The binder, an antibody Fv, covers a largely helical surface of a bacterial XRE family transcriptional regulator, where charged side chains and an arginine-bearing loop lie beside a small leucine patch.

Target sequence: MPKKPPDSPILDARYWKLMKRVAANIKRVRSERRLTQEDMLSLGFERRWFQRIESGTYSVSLPTLDRLARAFKVDVSEFFHP

Starting Fv: VH: EVKLLESGPGLVQPSQTLSLTCTVSGFSLDSYQVSWVRQPPGKGLEWIAAILIIGILRYNSALKSRLSINRDTSKSQVFLKMNSLQTEDTAIYFCTRPTSQRQQYYWGPGTMVTVSS VL: DIQMTQSPPSLSASLGDKVTITCQASQDISDHIAWYQQKPGKAPRQLIRYASYLALGTPSRFSGSGSGRDFSFSISNVASEDIASYYCLQFTPVETFGAGTKLEIK

Here is the predicted structure of the unmutated complex.
Amino acid sequence: MPKKPPDSPILDARYWKLMKRVAANIKRVRSERRLTQEDMLSLGFERRWFQRIESGTYSVSLPTLDRLARAFKVDVSEFFHP
Amino acid sequence: EVKLLESGPGLVQPSQTLSLTCTVSGFSLDSYQVSWVRQPPGKGLEWIAAILIIGILRYNSALKSRLSINRDTSKSQVFLKMNSLQTEDTAIYFCTRPTSQRQQYYWGPGTMVTVSS
Amino acid sequence: DIQMTQSPPSLSASLGDKVTITCQASQDISDHIAWYQQKPGKAPRQLIRYASYLALGTPSRFSGSGSGRDFSFSISNVASEDIASYYCLQFTPVETFGAGTKLEIK
């Protein structure tokens, strides 16, 4: 029988290093558009929630990354640059 | 293919209003902000104003009382107006798209504006 | 707006020298600084972004460092093609250029 995948994600140091990279890229993309975190409200992102997203200590979902990509009009790959 | 082209009056008299147009191609004004930067002859660069992707306006605070910026996204044009011109407003005026995530920057060739009687 | 105090206003260097230009921000700007090169009669070219990252096509003899309020830009092994004016730019989020540094080769 195929091995059942785990029911929950692996949230280890490797994962949180990835989240810090994603958060840094989100900040970069926002900063290049000269938007403040508060300005993100106009794109549908509440201030406190968006601050958590950019903190690097929040596990951002792929649907949320897709929303950000749509709002910034970039490909989602922009959030994964090394 | 990203291009920006400034157009303006060339010569303007003191106290009058400067009107500049930046015509863009190769990108949408809905996707990238456009900024104005000027450079007086023999002097440094001065950031003037920008219009951001969602229509937010940013102004150099020292010039803000004399400036307005707007755009027509359907015509791919950004407009800058500066009233109460003085001789120190003589400069080359550039429109720019600031650096993107692709590490490219785009500047128009600039348009010279001379404020003189 | 945030002021950027750039020093020196001009530099004279010999080929092969290392030169350093500084910018001080009037308040904390984190790493939100870029460095531009402008040759006479040309539009500015971005060399360094986010304090220390080379823009595409920037030779490795260019470098930047700093965080917060104090920033440095250096050219090692200065070459004749480096004759230009250099500007820092802060972007948090309203933009301010430094006054510029004119580099000449003696």
């Amino acid at each position: 029988m195929p091995k059942k995948p785990p029911d929950s994600p692996i949230l280890d140091a490797r994962y949180w290093k990835l989240m810090k990279r994603v958060a840094a890229n989100i900040k970069r993309v926002r900063s290049e558009r000269r938007l403040t975190q508060e300005d993100m409200l106009s794109l549908g992102f509440e201030r406190r929630w968006f601050q958590r997203i950019e903190s690097g200590t929040y596990s951002v979902s792929l649907p949320t990354l897709d929303r950000l990509a749509r709002a910034f009009k970039v490909d989602v790959s922009e959030f994964f640059h090394p | 293919e990203v291009k920006l082209l400034e157009s303006g009056p060339g010569l303007v008299q003191p106290s009058q209003t400067l009107s500049l147009t930046c015509t863009v191609s190769g990108f949408s004004l809905d996707s990238y902000q456009v900024s104005w930067v000027r450079q007086p002859p023999g002097k440094g660069l001065e950031w003037i104003a920008a219009i951001l992707i969602i229509g937010i306006l940013r102004y150099n605070s020292a010039l803000k009382s004399r400036l307005s910026i707007n755009r027509d996204t359907s015509k791919s044009q950004v407009f800058l107006k500066m009233n109460s011109l003085q001789t120190e407003d003589t400069a080359i005026y550039f429109c720019t798209r600031p650096t993107s995530q692709r590490q490219q920057y785009y500047w128009g060739p600039g348009t010279m504006v001379t404020v003189s009687s | 707006d945030i002021q950027m105090t750039q020093s020196p206003p001009s530099l004279s260097a010999s080929l092969g020298d290392k030169v350093t230009i500084t910018c001080q921000a009037s308040q904390d700007i984190s790493d939100h600084i870029a460095w531009y090169q402008q040759k006479p009669g040309k539009a500015p070219r971005q060399l360094i972004r986010y304090a220390s990252y080379l823009a595409l096509g920037t030779p490795s003899r260019f470098s930047g460092s700093g965080s917060g309020r104090d920033f440095s830009f250096s050219i090692s092994n200065v070459a004749s093609e480096d004759i230009a004016s250099y500007y820092c730019l802060q972007f948090t989020p309203v933009e301010t250029f430094g006054a510029g540094t004119k580099l000449e080769i003696k």

All structures and effects are computed rather than measured, with each effect drawn from comparing predicted interfaces. Numbering is sequential along each chain. Binder positions are marked VH or VL, and unmarked three-letter residues belong to the target. Each variant is built on the best design so far, termed the baseline.

## Variant 1

VL aspartate 31, which has no steady target contact, is changed to arginine. The resulting binder is predicted to engage the target far more tightly than the starting design. The arginine also lacks steady contacts, but VL Tyr53 now meets Arg28 and His81, and VL Phe91 meets target Ser31, suggesting an indirect effect. The substitution is retained.

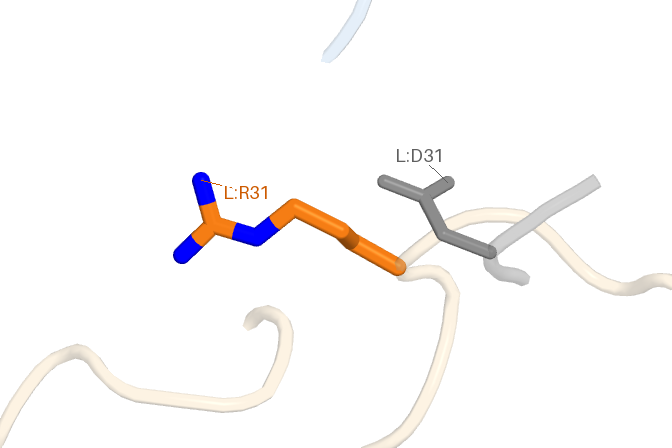
VL aspartate 31 to arginine, with the old side chain gray and the new orange; target residues, otherwise blue, are too distant to appear. Each close-up shows one of several predicted models, with close polar atoms joined by dashes; only those that persist from model to model count as bonds in the text.

## Variant 2

VH threonine 99, VL arginine 49 and VL tyrosine 50 all change to leucine. Originally, the threonine grazes Glu32, the arginine salt-bridges Glu32 near Arg28, and the tyrosine rests against Arg28. Under these substitutions, predicted binding is far worse. Both VL leucines and VL Tyr53 disengage, probably outweighing new contacts from VH Gln101 and VH Arg102.

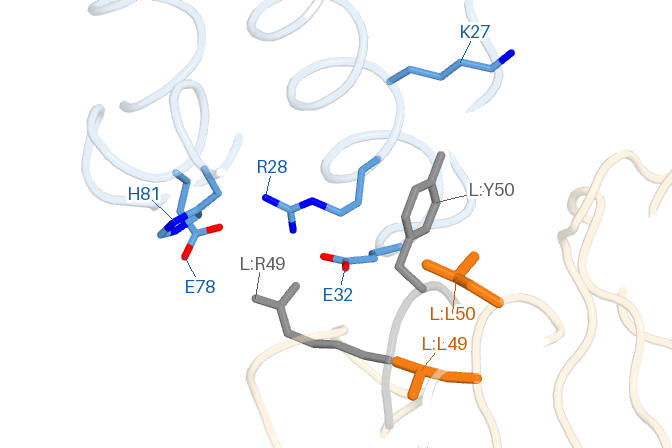
VL arginine 49 and tyrosine 50 to leucine, near target Arg28 and Glu32.

## Variant 3

VH arginine 102, bonded to Ser77 and Glu78, changes to tyrosine. VL phenylalanine 91, against Ser31 and Arg34, changes to asparagine, and VL proline 93, against Arg34, to isoleucine. The combination is modelled as strongly affinity-reducing. The tyrosine meets Glu78 without a salt bridge and both VL replacements only skim the target; either loss may contribute.

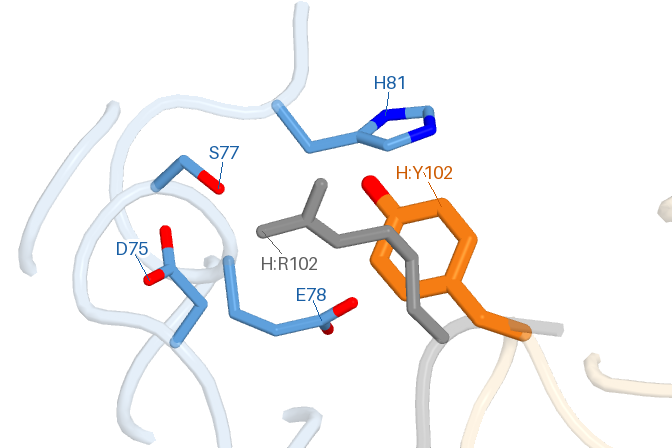
VH arginine 102 to tyrosine, near target Ser77 and Glu78.

## Variant 4

VH isoleucine 54, contacting Leu35, Asp39, Ser42 and Leu43, changes to phenylalanine. Following this substitution, the complex shows essentially unchanged predicted binding, and the baseline stands. The ring keeps Ser42 and Leu43 while VH Ile53 picks up Leu35, perhaps in compensation.

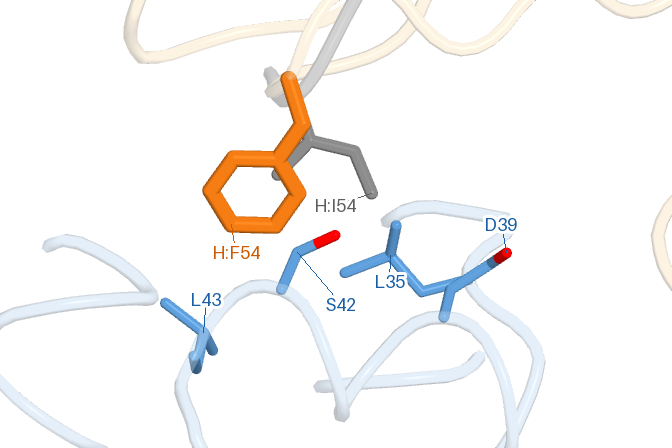
VH isoleucine 54 to phenylalanine, with target Leu35, Asp39, Ser42 and Leu43.

## Variant 5

VL phenylalanine 91, which lies against Ser31 and Arg34, changes to leucine. Given this substitution, binding is expected to be greatly diminished. The leucine cannot be placed reliably, so contacts offer no explanation.

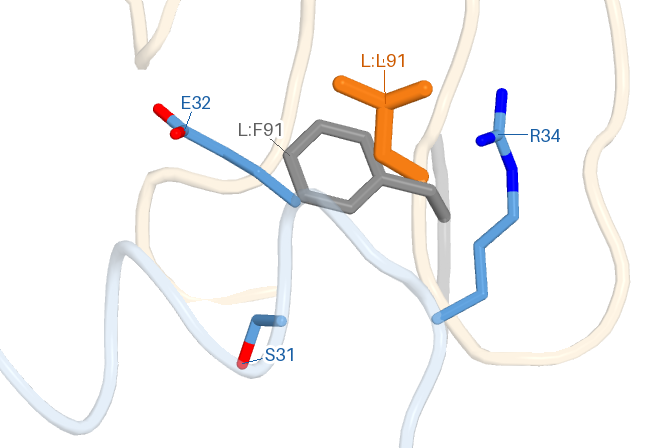
VL phenylalanine 91 to leucine, with target Ser31, Glu32 and Arg34.

## Variant 6

VH serine 31, touching Lys73, changes to aspartate, and VH tyrosine 32, without steady contact, to proline. With this pair, the binder is predicted to bind more avidly. The aspartate only brushes Lys73 and the proline has no partner, but VH Arg102 reaches Arg33 and VH Ile53 takes over Leu35 from VH Ile54. The loops may have shifted. Both substitutions join the baseline.

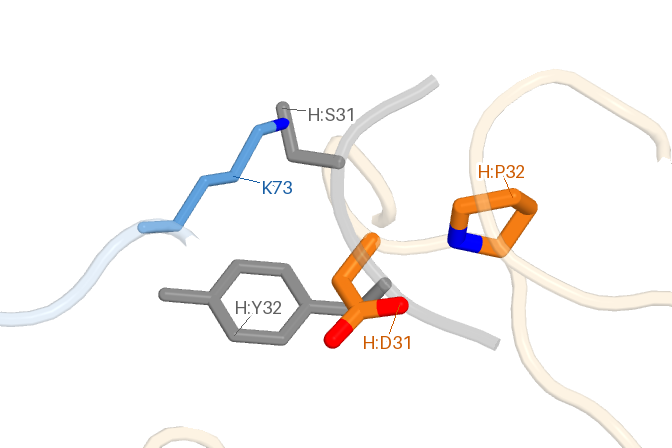
VH serine 31 to aspartate and tyrosine 32 to proline, near target Lys73.

## Variant 7

This variant changes VH glutamine 33 to isoleucine, VH leucine 57 to threonine and VL phenylalanine 91 to glutamine. The first originally skims Glu32 through Arg34, the second lacks steady contact, and the third meets Ser31 and Arg34. This binder is predicted to engage far less tightly than the baseline. VH Ile33 and VL Gln91 touch Arg34, but VL positions 50, 53, 91 and 93 each lose contacts, suggesting a loosened VL interface.

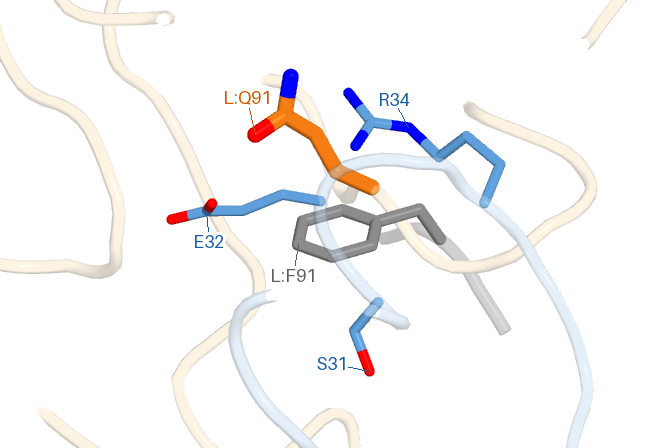
VL phenylalanine 91 to glutamine, with target Ser31, Glu32 and Arg34.

## Variant 8

VL tyrosine 50, against Arg28 and Glu32, changes to asparagine, and VL tyrosine 53, against Arg28 and His81, to histidine. Under these substitutions, computed binding is worse. The asparagine keeps Arg28 and hydrogen-bonds to Glu32, while the histidine disengages. The new bond apparently cannot replace two broad rings around an arginine.

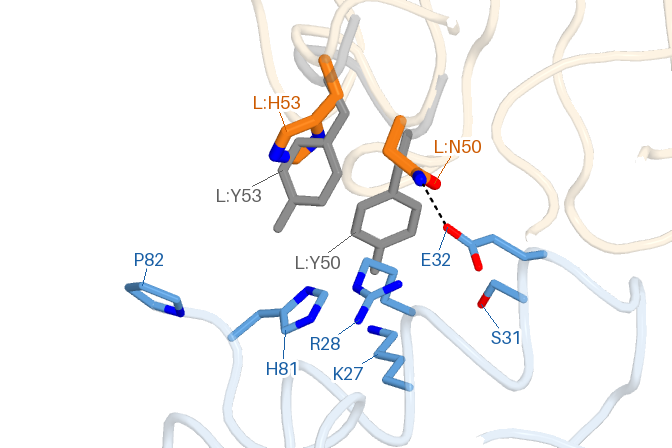
VL tyrosine 50 to asparagine and tyrosine 53 to histidine, near target Arg28, Glu32 and His81.

## Variant 9

VH aspartate 31, grazing Lys73, changes to glutamine, and VL proline 93, against Arg34 and Thr36, to glycine. The pair is a predicted affinity-reducing change. Neither replacement holds a contact, and VH also loses packing at Arg33 and Ser42. Glycine's flexibility and lack of a side chain plausibly contribute.

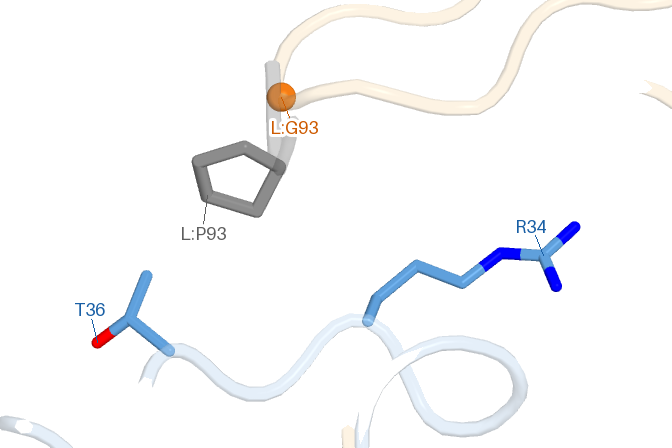
VL proline 93 to glycine, beside target Arg34 and Thr36.

## Variant 10

VH isoleucine 56, touching Asp39, changes to phenylalanine, alongside VL tyrosine 50 to leucine and VL tyrosine 53 to arginine, both originally against Arg28. Following these substitutions, the modelled complex shows severely impaired binding. The phenylalanine adds Leu35 and Ser42, but the leucine loses Glu32 and the arginine brings positive charge near Arg28. Repulsion and lost aromatic packing may dominate.

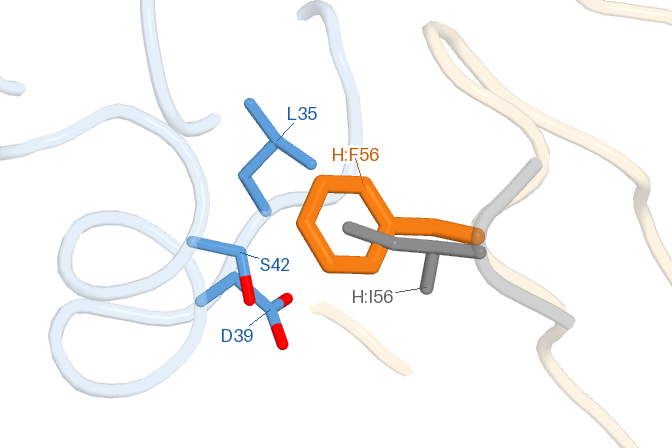
VH isoleucine 56 to phenylalanine, with target Leu35, Asp39 and Ser42.

## Variant 11

VH isoleucine 53, on Leu35 and Leu43, changes to leucine; VH isoleucine 54, on Ser42 and Leu43, to tyrosine; and VL phenylalanine 91, on Ser31 and Arg34, to glutamine. Given these substitutions, diminished binding is expected. The leucine moves to Phe72 and Lys73, and the tyrosine hydrogen-bonds to the Ala71 backbone. The glutamine loses target Ser31, and VL Tyr50 and VL Pro93 also shed contacts, probably outweighing those gains.

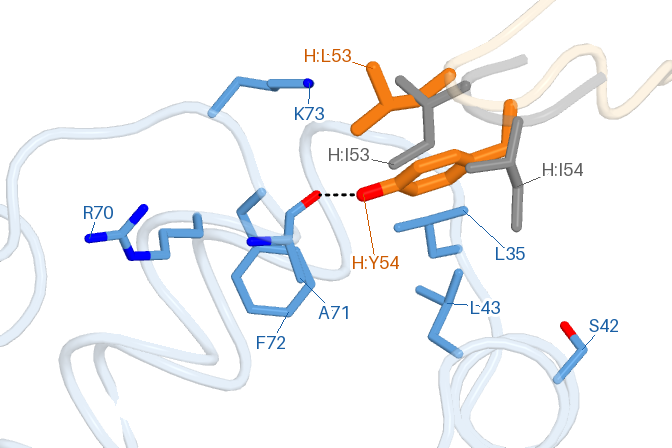
VH isoleucine 53 to leucine and isoleucine 54 to tyrosine, near target Leu43, Ala71, Phe72 and Lys73.

## Variant 12

VH leucine 52, on Arg34, changes to isoleucine; VH isoleucine 56, on Asp39, to threonine; and VL serine 30, grazing Lys27, to valine. With these, the binder is predicted to bind much as before, and none is retained. VH Ile52 preserves Arg34 packing, while the threonine and valine lack steady contacts. VH Ile54 gains Leu35 and Asp39, possibly offsetting the loss.

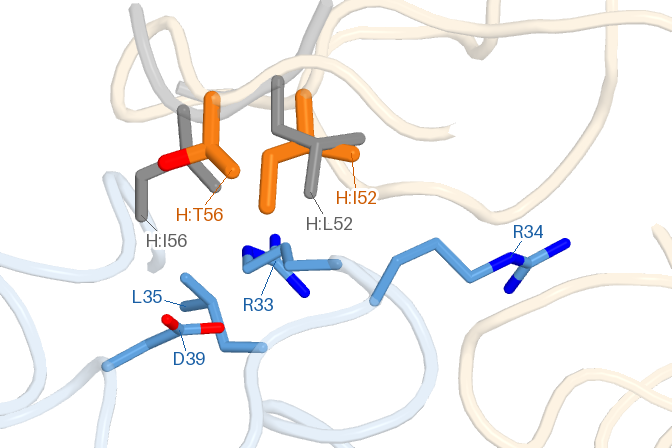
VH leucine 52 to isoleucine and isoleucine 56 to threonine, near target Arg34 and Asp39.

## Variant 13

VH arginine 102, against Arg33, changes to phenylalanine; VL arginine 49, paired with Glu32, to glutamate; and VL phenylalanine 91, on Ser31 and Arg34, to tyrosine. The modelled binder engages far less tightly than the baseline. The tyrosine keeps both contacts, but VH Phe102 disengages and VL Tyr50 loses Glu32. The glutamate turns a salt bridge into likely repulsion, a plausible cause that is not tested alone.

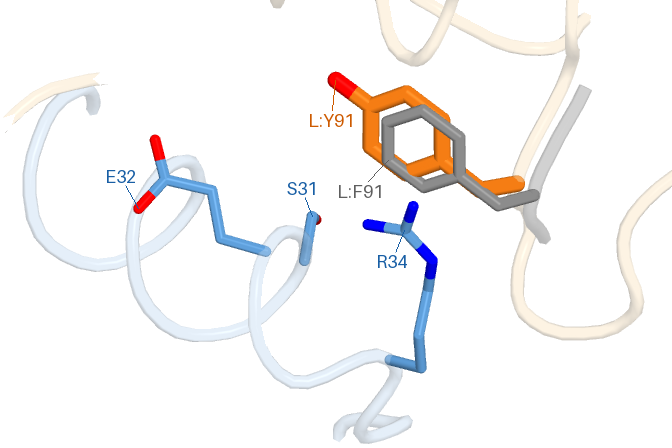
VL phenylalanine 91 to tyrosine, with target Ser31, Glu32 and Arg34.

## Variant 14

The sole substitution is VL phenylalanine 91 to glutamine, replacing the ring against Ser31 and Arg34. Under it, predicted binding is far worse. Glutamine keeps only Arg34, VL Tyr50 loses Glu32, and VL Tyr53 loses Arg28 and His81. The ring thus appears to help seat the wider VL surface.

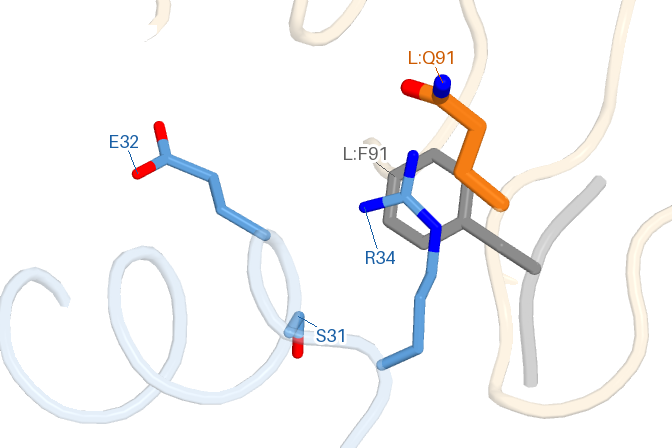
VL phenylalanine 91 to glutamine, beside target Ser31, Glu32 and Arg34.

## Variant 15

VH isoleucine 53, contacting Leu35 and Leu43, changes to leucine. The change is computed to be roughly affinity-neutral and is not kept. Leucine holds Leu43 and trades Leu35 for Lys73, suggesting that either aliphatic shape fits.

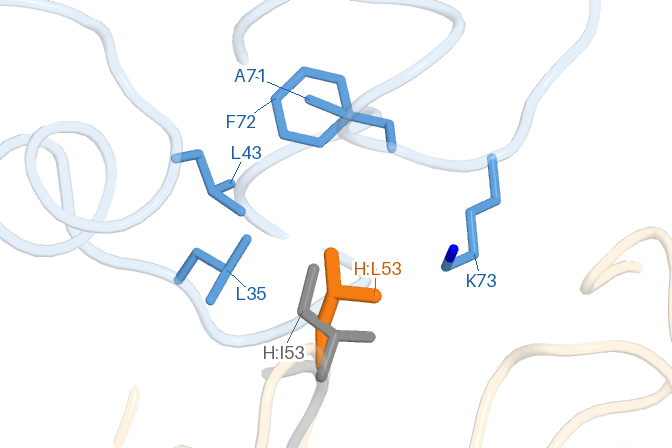
VH isoleucine 53 to leucine, near target Leu35, Leu43 and Lys73.

## Variant 16

VH arginine 58, salt-bridged to Asp39, changes to aspartate. Following this reversal, the complex shows greatly impaired predicted binding. The short acidic side chain merely brushes Arg34, and the missing salt bridge is the likely cause.

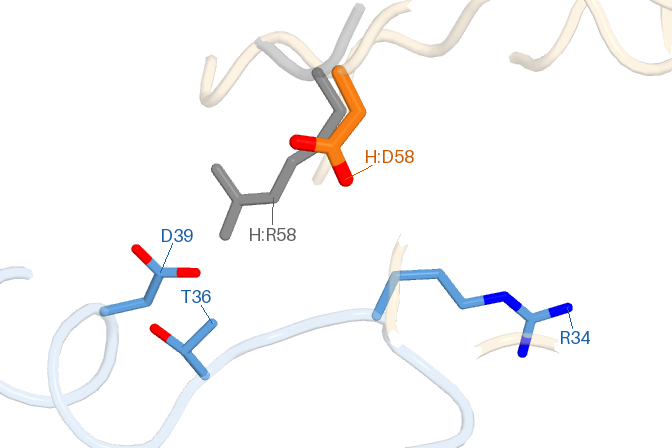
VH arginine 58 to aspartate, with target Arg34, Thr36 and Asp39.

## Variant 17

VH isoleucine 54, on Ser42 and Leu43, changes to tyrosine. VH glutamine 101, without steady contact, and VL histidine 32, hydrogen-bonded to target Ser31, both change to serine. Given these substitutions, improved binding is expected. The tyrosine keeps Leu43 and bonds to the Ala71 backbone, while VH Ser101 has no partner and VL Ser32 grazes target Ser31. The backbone bond may help, although it also forms in variant 11 and is never isolated. All three are retained.

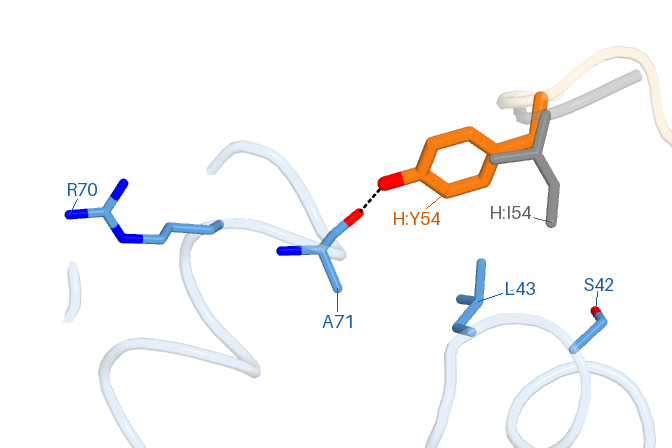
VH isoleucine 54 to tyrosine, near target Ser42, Leu43 and Ala71.

## Variant 18

VH isoleucine 56, now skimming Leu35 and Asp39, and VH arginine 102, touching Arg33 and bonded to the Glu32 backbone, both change to glutamate. With this pair, the binder is predicted to bind less avidly. VH Glu56 sits near Asp39, VH Glu102 disengages, and other packing at Leu35 and Glu32 is lost. Repulsion and lost contacts probably both matter.

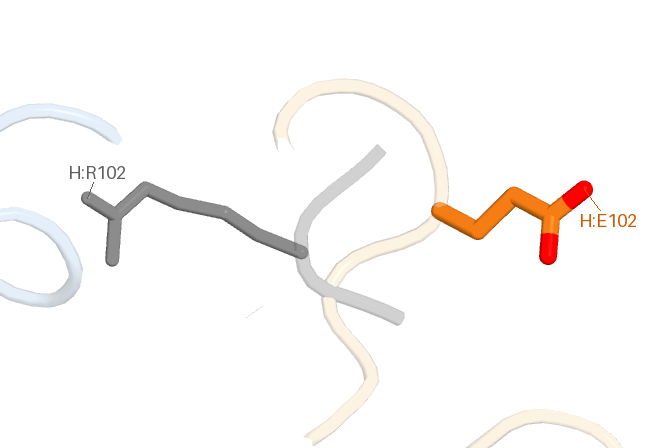
VH arginine 102 to glutamate, with the old binder overlaid on the new pose and no target residue near enough to draw.

## Final design and target preferences

The best design is variant 17, predicted to bind far better than the start. It carries VH serine 31 to aspartate, tyrosine 32 to proline, isoleucine 54 to tyrosine and glutamine 101 to serine, plus VL aspartate 31 to arginine and histidine 32 to serine.

Final Fv: VH: EVKLLESGPGLVQPSQTLSLTCTVSGFSLDDPQVSWVRQPPGKGLEWIAAILIYGILRYNSALKSRLSINRDTSKSQVFLKMNSLQTEDTAIYFCTRPTSSRQQYYWGPGTMVTVSS VL: DIQMTQSPPSLSASLGDKVTITCQASQDISRSIAWYQQKPGKAPRQLIRYASYLALGTPSRFSGSGSGRDFSFSISNVASEDIASYYCLQFTPVETFGAGTKLEIK

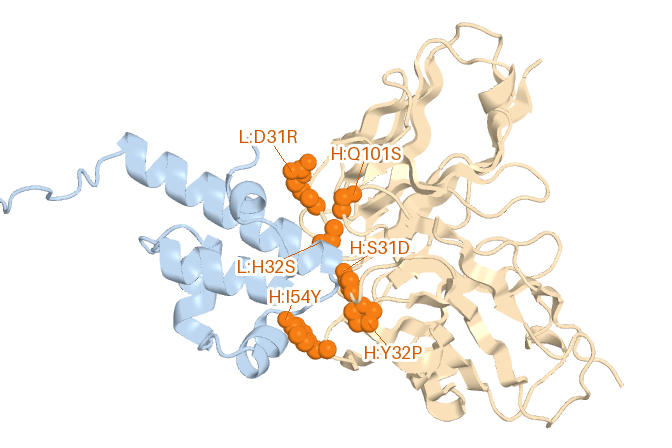
The final complex, with the target pale blue, the binder pale orange and substituted side chains as orange spheres.

The predictions favor aromatic packing flanked by complementary charges. VL Phe91 covers Ser31, Glu32 and Arg34, while VL Tyr50 and VL Tyr53 lie against Arg28. Salt bridges join VH Arg58 to Asp39, VL Arg49 to Glu32 and VL Glu95 to Arg34, which VH Leu52 and VL Pro93 also contact. Arginine is preferred over aspartate at VL 31 despite making no steady contact.

The leucine patch appears more permissive, accepting isoleucine or leucine at VH 53 and isoleucine or an aromatic ring at VH 54. The predictions disfavor leucine or polar amides at VL 91, removal of both VL tyrosines at Arg28, and like charges facing Arg28, Glu32 or Asp39 in place of packing or a salt bridge.